Researcher: The target is a DUF4864 domain-containing protein from a Rhodospirillales bacterium.

Target sequence: MKGLVPLITLIVSLFGPRVADATTLQPTELDRDDRFTIEYVVRAQLMAFREDDAERAFAYVTPHIRHRFHTAEAFVRMVRDRYPPVYRPGSVEFAEIRLTNDGALQTVFIVGPNDIAVMAHFLLQRQASGDWRIAGCSLQESDARAA

Starting 68-residue minibinder: SRIRYLPIGADPQDPESQRVLRVFFQHLREQGDPEGAEALREFVREAAREAEPTPSLAELIREFDAAD

A model of the two together, with the target as the first chain:
Amino acid sequence: MKGLVPLITLIVSLFGPRVADATTLQPTELDRDDRFTIEYVVRAQLMAFREDDAERAFAYVTPHIRHRFHTAEAFVRMVRDRYPPVYRPGSVEFAEIRLTNDGALQTVFIVGPNDIAVMAHFLLQRQASGDWRIAGCSLQESDARAA
Amino acid sequence: SRIRYLPIGADPQDPESQRVLRVFFQHLREQGDPEGAEALREFVREAAREAEPTPSLAELIREFDAAD
Repeated sequence: MKGLVPLITLIVSLFGPRVADATTLQPTELDRDDRFTIEYVVRAQLMAFREDDAERAFAYVTPHIRHRFHTAEAFVRMVRDRYPPVYRPGSVEFAEIRLTNDGALQTVFIVGPNDIAVMAHFLLQRQASGDWRIAGCSLQESDARAA
Repeated sequence: SRIRYLPIGADPQDPESQRVLRVFFQHLREQGDPEGAEALREFVREAAREAEPTPSLAELIREFDAAD
């Protein structure tokens, strides 16, 4: 499926009215390959933080975030300071993916430093290339202690 | 539960960040989390106090304030 979709998408983009904003790049539904790719991207970024691989962690964000931070080191410093459970994920458990009006929202349960459990929501946006990249993250801290 | 609501790299004056903020704001409302939704309102209002808001930020603030 993926080998056929990129070719068809490129042809349509070349001949039709050009898509003006990122919401029109978004699929109307997520297929199995989209869900697998989204989970892979989020998991790979979390692993990169854990392994102190700043360049790899920075590779998974949107071009907009890359421009905002300029360097992988600045990006990782922000994540370390503002998102400790994402910077040092202990256990992770992937939950649902929900399609929104502007991207896909991947829910992940993370136990971070000091056994603080959070529910993280990673927003991913489909790029013109067909890739998925992380556009944002919010955290919701749990009252429940980690087991 | 406690909630942290800072999208990665968000600049409330920037239209692309505003798109991300809208997604999280809607998510918090769908979860029935008025404290989280109010935290995002405060985040965008604070940006307008730190610098003159662009027209798009002013619209975002009105949109968030009007949502109930």

Where is the site?

Modeller: It spans target strands bearing Arg98, His121 and Cys137, and an adjoining helical region around His64 and Met78. All structures and outcomes here are computed, so experiments might disagree.

Researcher: Each step changes the parent sequence, the best binder so far. Would L6R+I8A, in its opening loop, raise or lower binding?

Modeller: Lower it sharply, most likely. No reliable placement emerges. Alanine probably cannot replace Ile8 against the target's hydrophobic Ile65, Phe75 and Met78, though L6R may contribute.

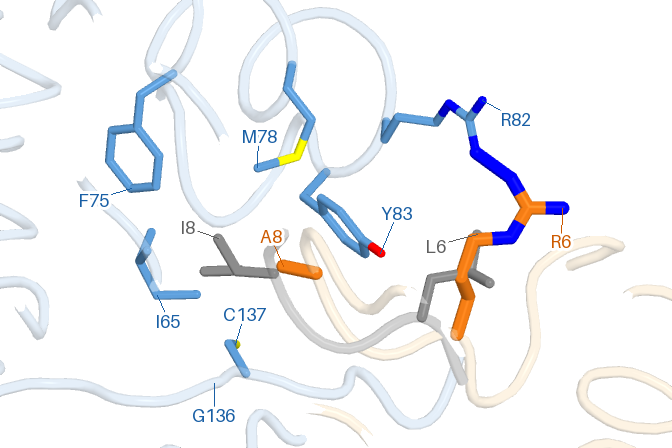
L6R+I8A near Phe75, Met78 and Tyr83, with old side chains gray, new ones orange and target residues blue. These views use one predicted model apiece and draw its polar contacts as dashes; the text follows the consensus of the predictions, so the two can differ.

Researcher: Is S17H+E30A, in the first helix, expected to increase affinity?

Modeller: No, a large decrease is expected. The binding mode becomes uncertain. Alanine cannot keep Glu30's salt bridge to target Arg98, and histidine may crowd target His64.

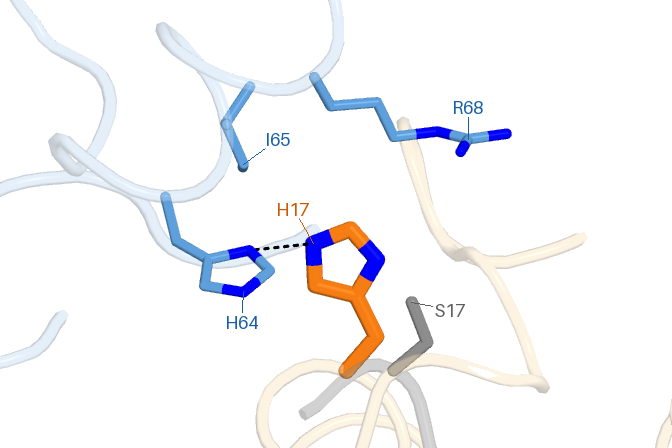
S17H near target His64, Ile65 and Arg68.

Researcher: Which way would R2Q+R19Q move binding?

Modeller: Downward, in the prediction. The binder repositions and Gln2 meets target Glu141, but neutral Gln19 loses the salt bridge to target Asp102, a plausible cost.

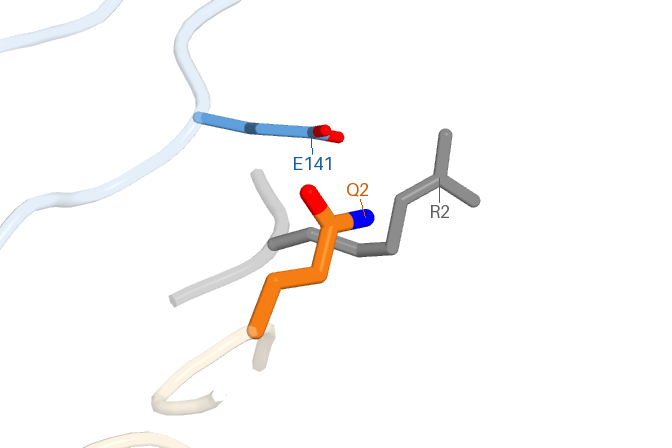
R2Q beside target Glu141.

Researcher: Would R19N+V23S+D33N raise or lower binding?

Modeller: Lower it greatly, most likely. No dependable complex is predicted. The helix gives up both its charge facing target Asp102 and the valine covering target Leu123, which small, polar serine probably replaces poorly.

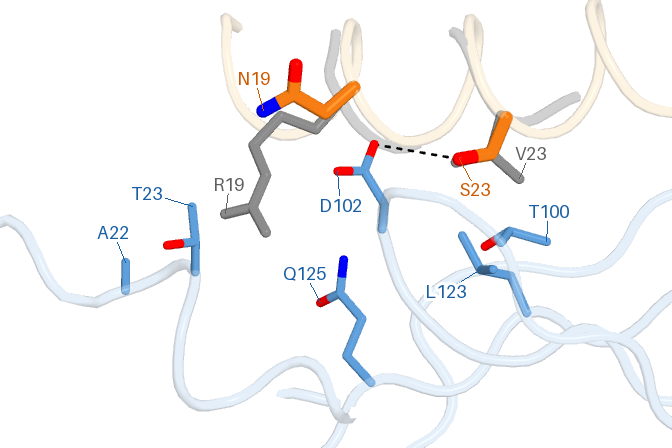
R19N+V23S near target Thr100, Asp102 and Leu123.

Researcher: Should I8E+D14E increase affinity?

Modeller: No, a decrease is expected. The binder shifts, and Glu8 lies against target Phe75 and Met78, probably a poor setting for a charge. Glu14 touches target His64 without Asp14's hydrogen bond.

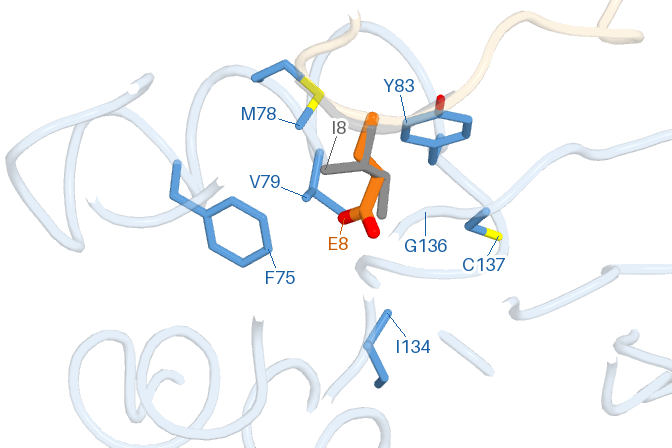
I8E near target Phe75, Met78 and Tyr83.

Researcher: Where would the loop changes R2S+L6E+A10I take binding?

Modeller: Downward, as modelled. The binder moves, Glu6 gains a salt bridge to target Arg82, and Ser2 and Ile10 only graze the target. These contacts don't explain the decline.

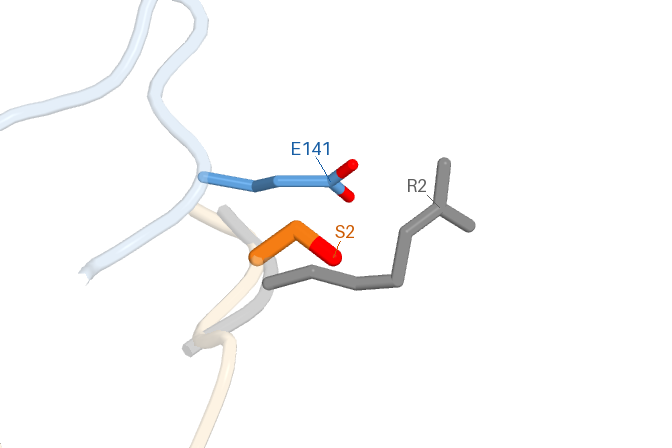
R2S beside target Glu141.

Researcher: Would R2S+L6F raise or lower binding?

Modeller: Raise it, most likely, so this becomes the parent sequence. The binder resettles, Ser2 has no lasting contact, and Phe6 keeps the backbone hydrogen bond to target Tyr83. Neither change clearly accounts for the gain.

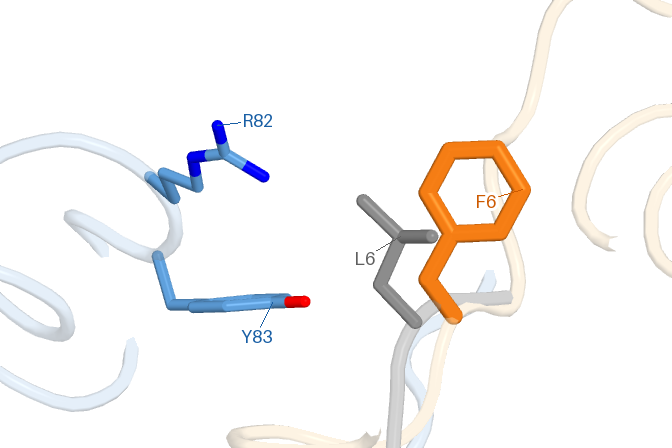
L6F near target Arg82 and Tyr83.

Researcher: Is I3S+I8P expected to increase affinity?

Modeller: No, a decrease is. Proline lacks an amide hydrogen, and Ile8's backbone hydrogen bond with target Cys137 disappears. Ser3 also loosens the loop's contact with target Gln140. Either could matter.

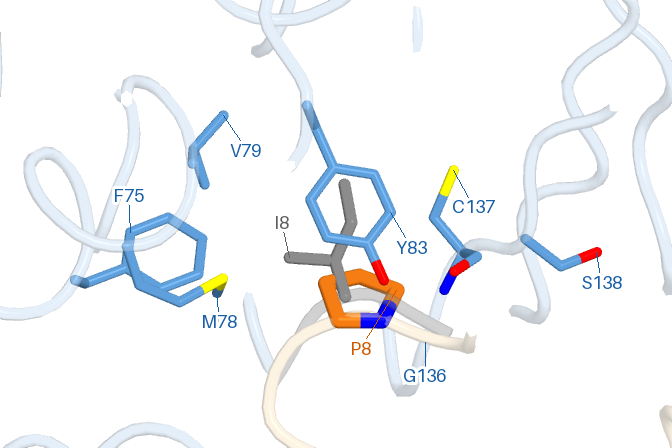
I8P near target Met78, Tyr83 and Cys137.

Researcher: In what direction would S1L+S17R move binding?

Modeller: Steeply downward, by prediction. Yet Leu1 reaches target Ser142, while Arg17 meets target His64 and hydrogen-bonds to Ala135's backbone. Added contacts don't explain the drop, though arginine near target Arg68 might bring repulsion.

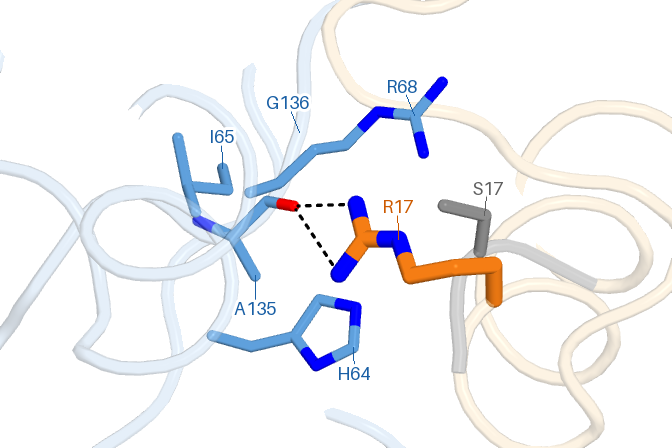
S17R near target His64, Arg68 and Ala135.

Researcher: Would E30D+Q31E+P34R raise or lower binding?

Modeller: Raise it, most likely, and all are carried forward. The salt bridge to target Arg98 passes from position 30 to Glu31, while Arg34, in the second helix, stays clear. Binder Ile3 and Arg4 gain hydrogen bonds to target Glu141 and Gln140, respectively, which may help.

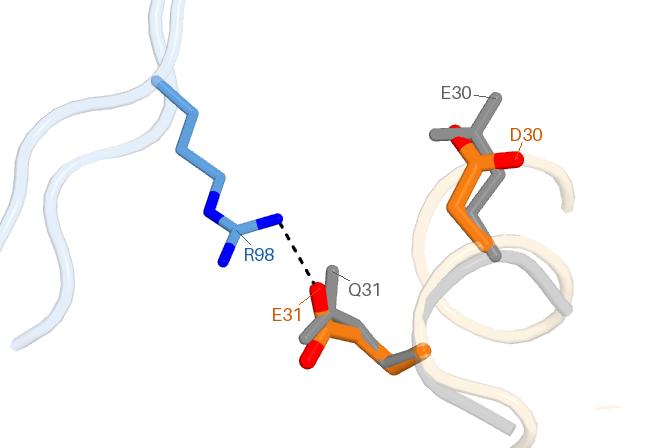
E30D+Q31E beside target Arg98.

Researcher: Should S17G+R29L, in the first helix, increase affinity?

Modeller: Yes, an increase is expected, giving a new parent sequence. Gly17 only brushes target His64, and Leu29 makes no persistent contact, so the cause is unclear. A preference for little bulk at 17 would fit the histidine and arginine steps.

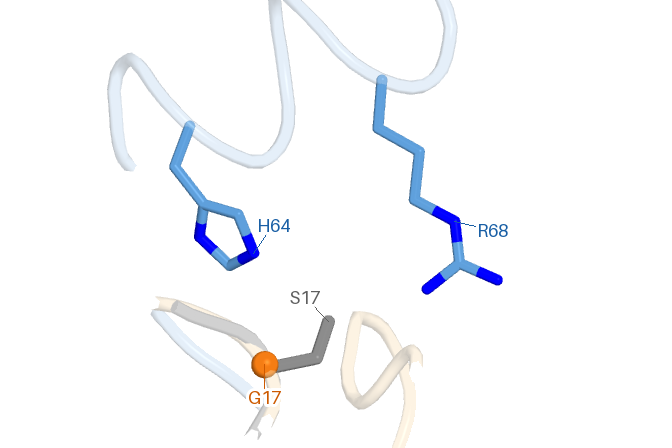
S17G near target His64 and Arg68.

Researcher: Which way would Y5A+I8T+D11L move binding?

Modeller: Far downward, as computed. Ala5 loses tyrosine's contacts with target Arg82, Leu139 and Glu141, and binder Arg19's salt bridge goes too. Thr8's added hydrogen bonds and Leu11's contact with target Arg68 apparently cannot compensate.

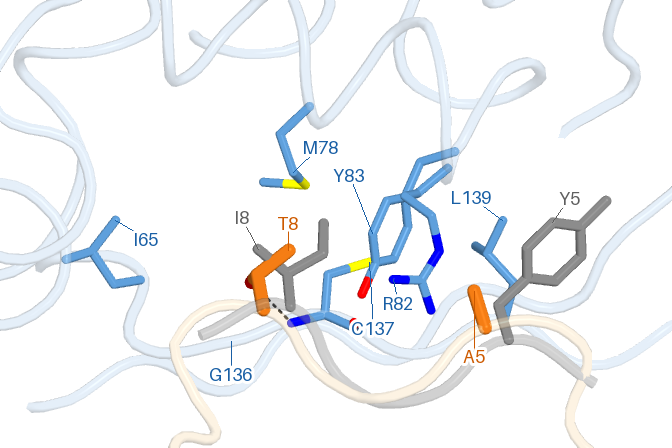
Y5A+I8T near target Arg82, Tyr83, Cys137 and Leu139.

Researcher: Would F6W+D33E raise or lower binding?

Modeller: Lower it, most likely. Both loop positions keep their contacts, but binder Ser2 and Ile3 loosen from target Glu141. Perhaps the larger ring disturbs the opening loop.

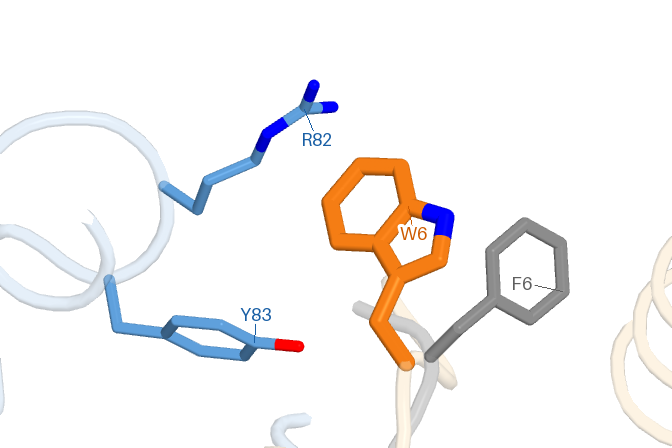
F6W near target Arg82 and Tyr83.

Researcher: Is F6L+F24L+E31I expected to increase affinity?

Modeller: No, a large decrease is. Phe24 spans target Leu105, His121, Leu123 and Gly136 through Ser138, whereas the smaller leucine keeps only Ser138. Ile31 forfeits its bridge to target Arg98, and the opening loop loses backbone bonds, so the blame may be shared.

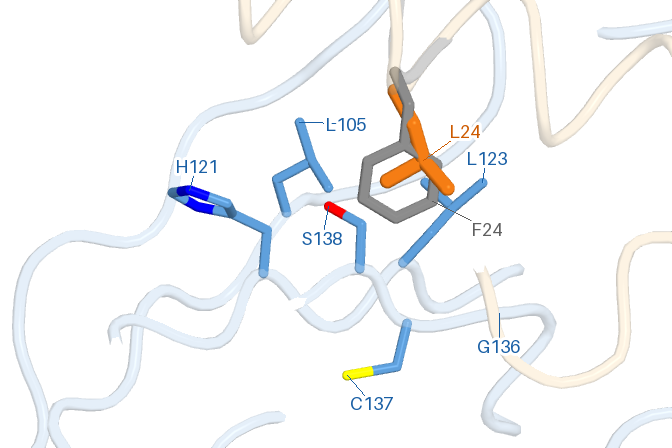
F24L near target Leu105, His121, Leu123 and Ser138.

Researcher: Where would I3Q+R19K take binding?

Modeller: Downward, in the prediction. Gln3 preserves the contacts with target Glu141, but Lys19 loses the bridge to target Asp102 despite its charge. Arginine's reach and forked tip may matter.

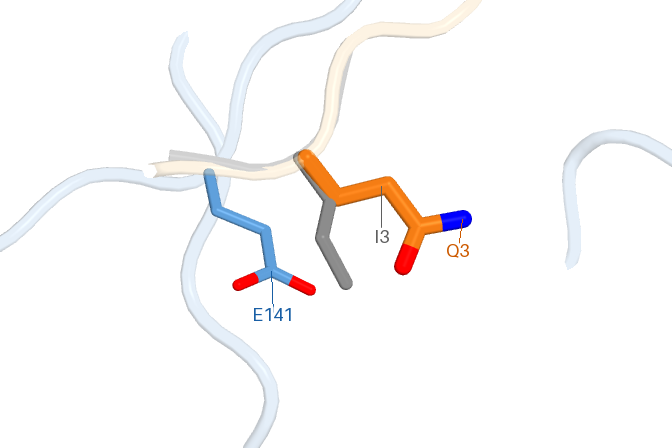
I3Q beside target Glu141.

Researcher: Would I3V+P7T raise or lower binding?

Modeller: Lower it, most likely. Thr7 gains a backbone hydrogen bond to target Tyr83, but binder positions 2 and 3 lose theirs to target Glu141, suggesting a less secure loop.

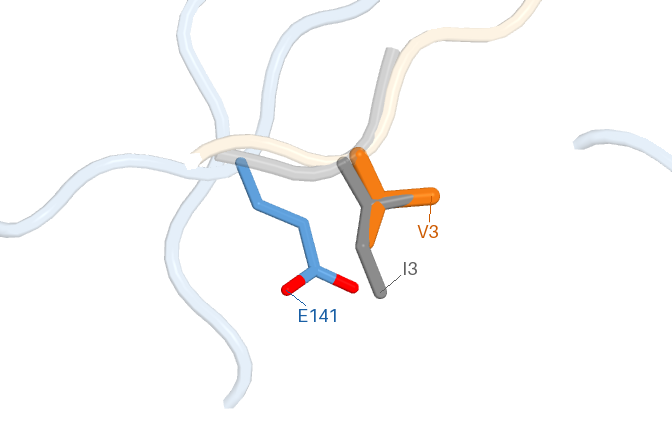
I3V beside target Glu141.

Researcher: Should Y5F+V23I increase affinity?

Modeller: No, a large decrease is expected. Without the hydroxyl, Phe5 loses the hydrogen bond to target Glu141, and it also leaves Arg82. Ile23 loses target Leu105, and binder Val20 loses target Ala135, hinting that extra bulk unsettles the helix.

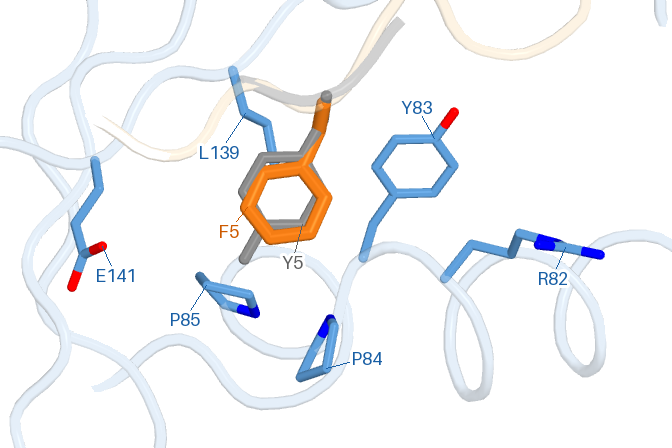
Y5F near target Arg82, Tyr83, Leu139 and Glu141.

Researcher: In what direction would Y5H+D11E move binding?

Modeller: Downward, as modelled. Glu11 gains a salt bridge to target Arg68, but His5 drops the Arg82 contact and Glu141 hydrogen bond on the target. Every replacement tried for Tyr5 loses both, suggesting its length and hydroxyl matter.

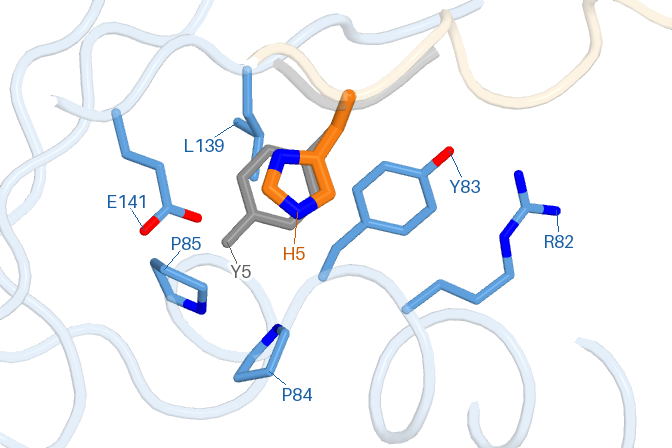
Y5H near target Arg82, Tyr83, Leu139 and Glu141.

Researcher: Would S2N+D14H raise or lower binding?

Modeller: Neither; it would likely stay about the same, so the parent sequence stands. Asn2 loses the hydrogen bond to target Glu141's backbone while His14 settles against target His64, possibly offsetting it.

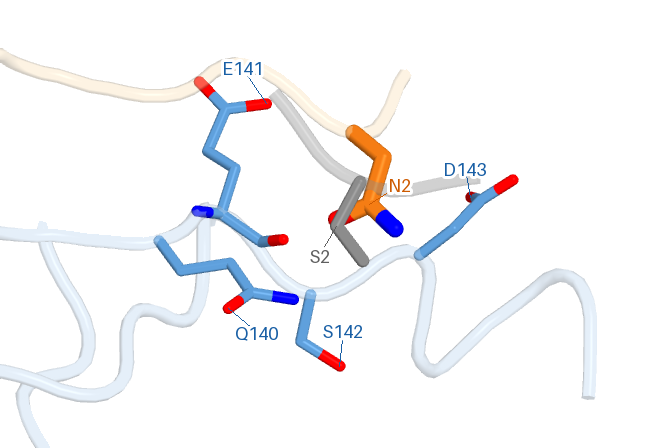
S2N near target Gln140, Glu141 and Asp143.

Researcher: Which design comes out best?

Modeller: The one carrying R2S+L6F+S17G+R29L+E30D+Q31E+P34R, predicted to bind far better than the start, with a confidently modelled interface.

Final sequence: SSIRYFPIGADPQDPEGQRVLRVFFQHLLDEGDREGAEALREFVREAAREAEPTPSLAELIREFDAAD

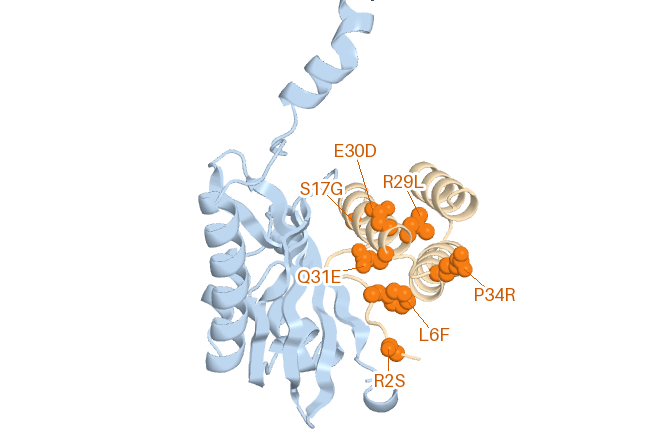
The final complex, with the target pale blue, the binder pale orange and changed side chains as orange spheres.

Researcher: What does this target want from a binder?

Modeller: The predictions favor an opening loop whose positions 3, 5 and 8 pair through their backbone with target Glu141, Leu139 and Cys137. Tyrosine suits 5, phenylalanine 6, and hydrophobic isoleucine 8.

Along the binder's helix, they favor Val20, Val23 and aromatic Phe24 over the patch around target Leu123, with His27 hydrogen-bonding to target Arg98 and His121. Arg19 pairs with target Asp102, and acidic Asp30 and Glu31 both reach target Arg98 in the final model.

They disfavor bulk at 17, charge or proline at 8, a smaller side chain at 24, and replacing Tyr5, Arg19 or Val23. Since changes came in groups, these individual preferences remain inferences.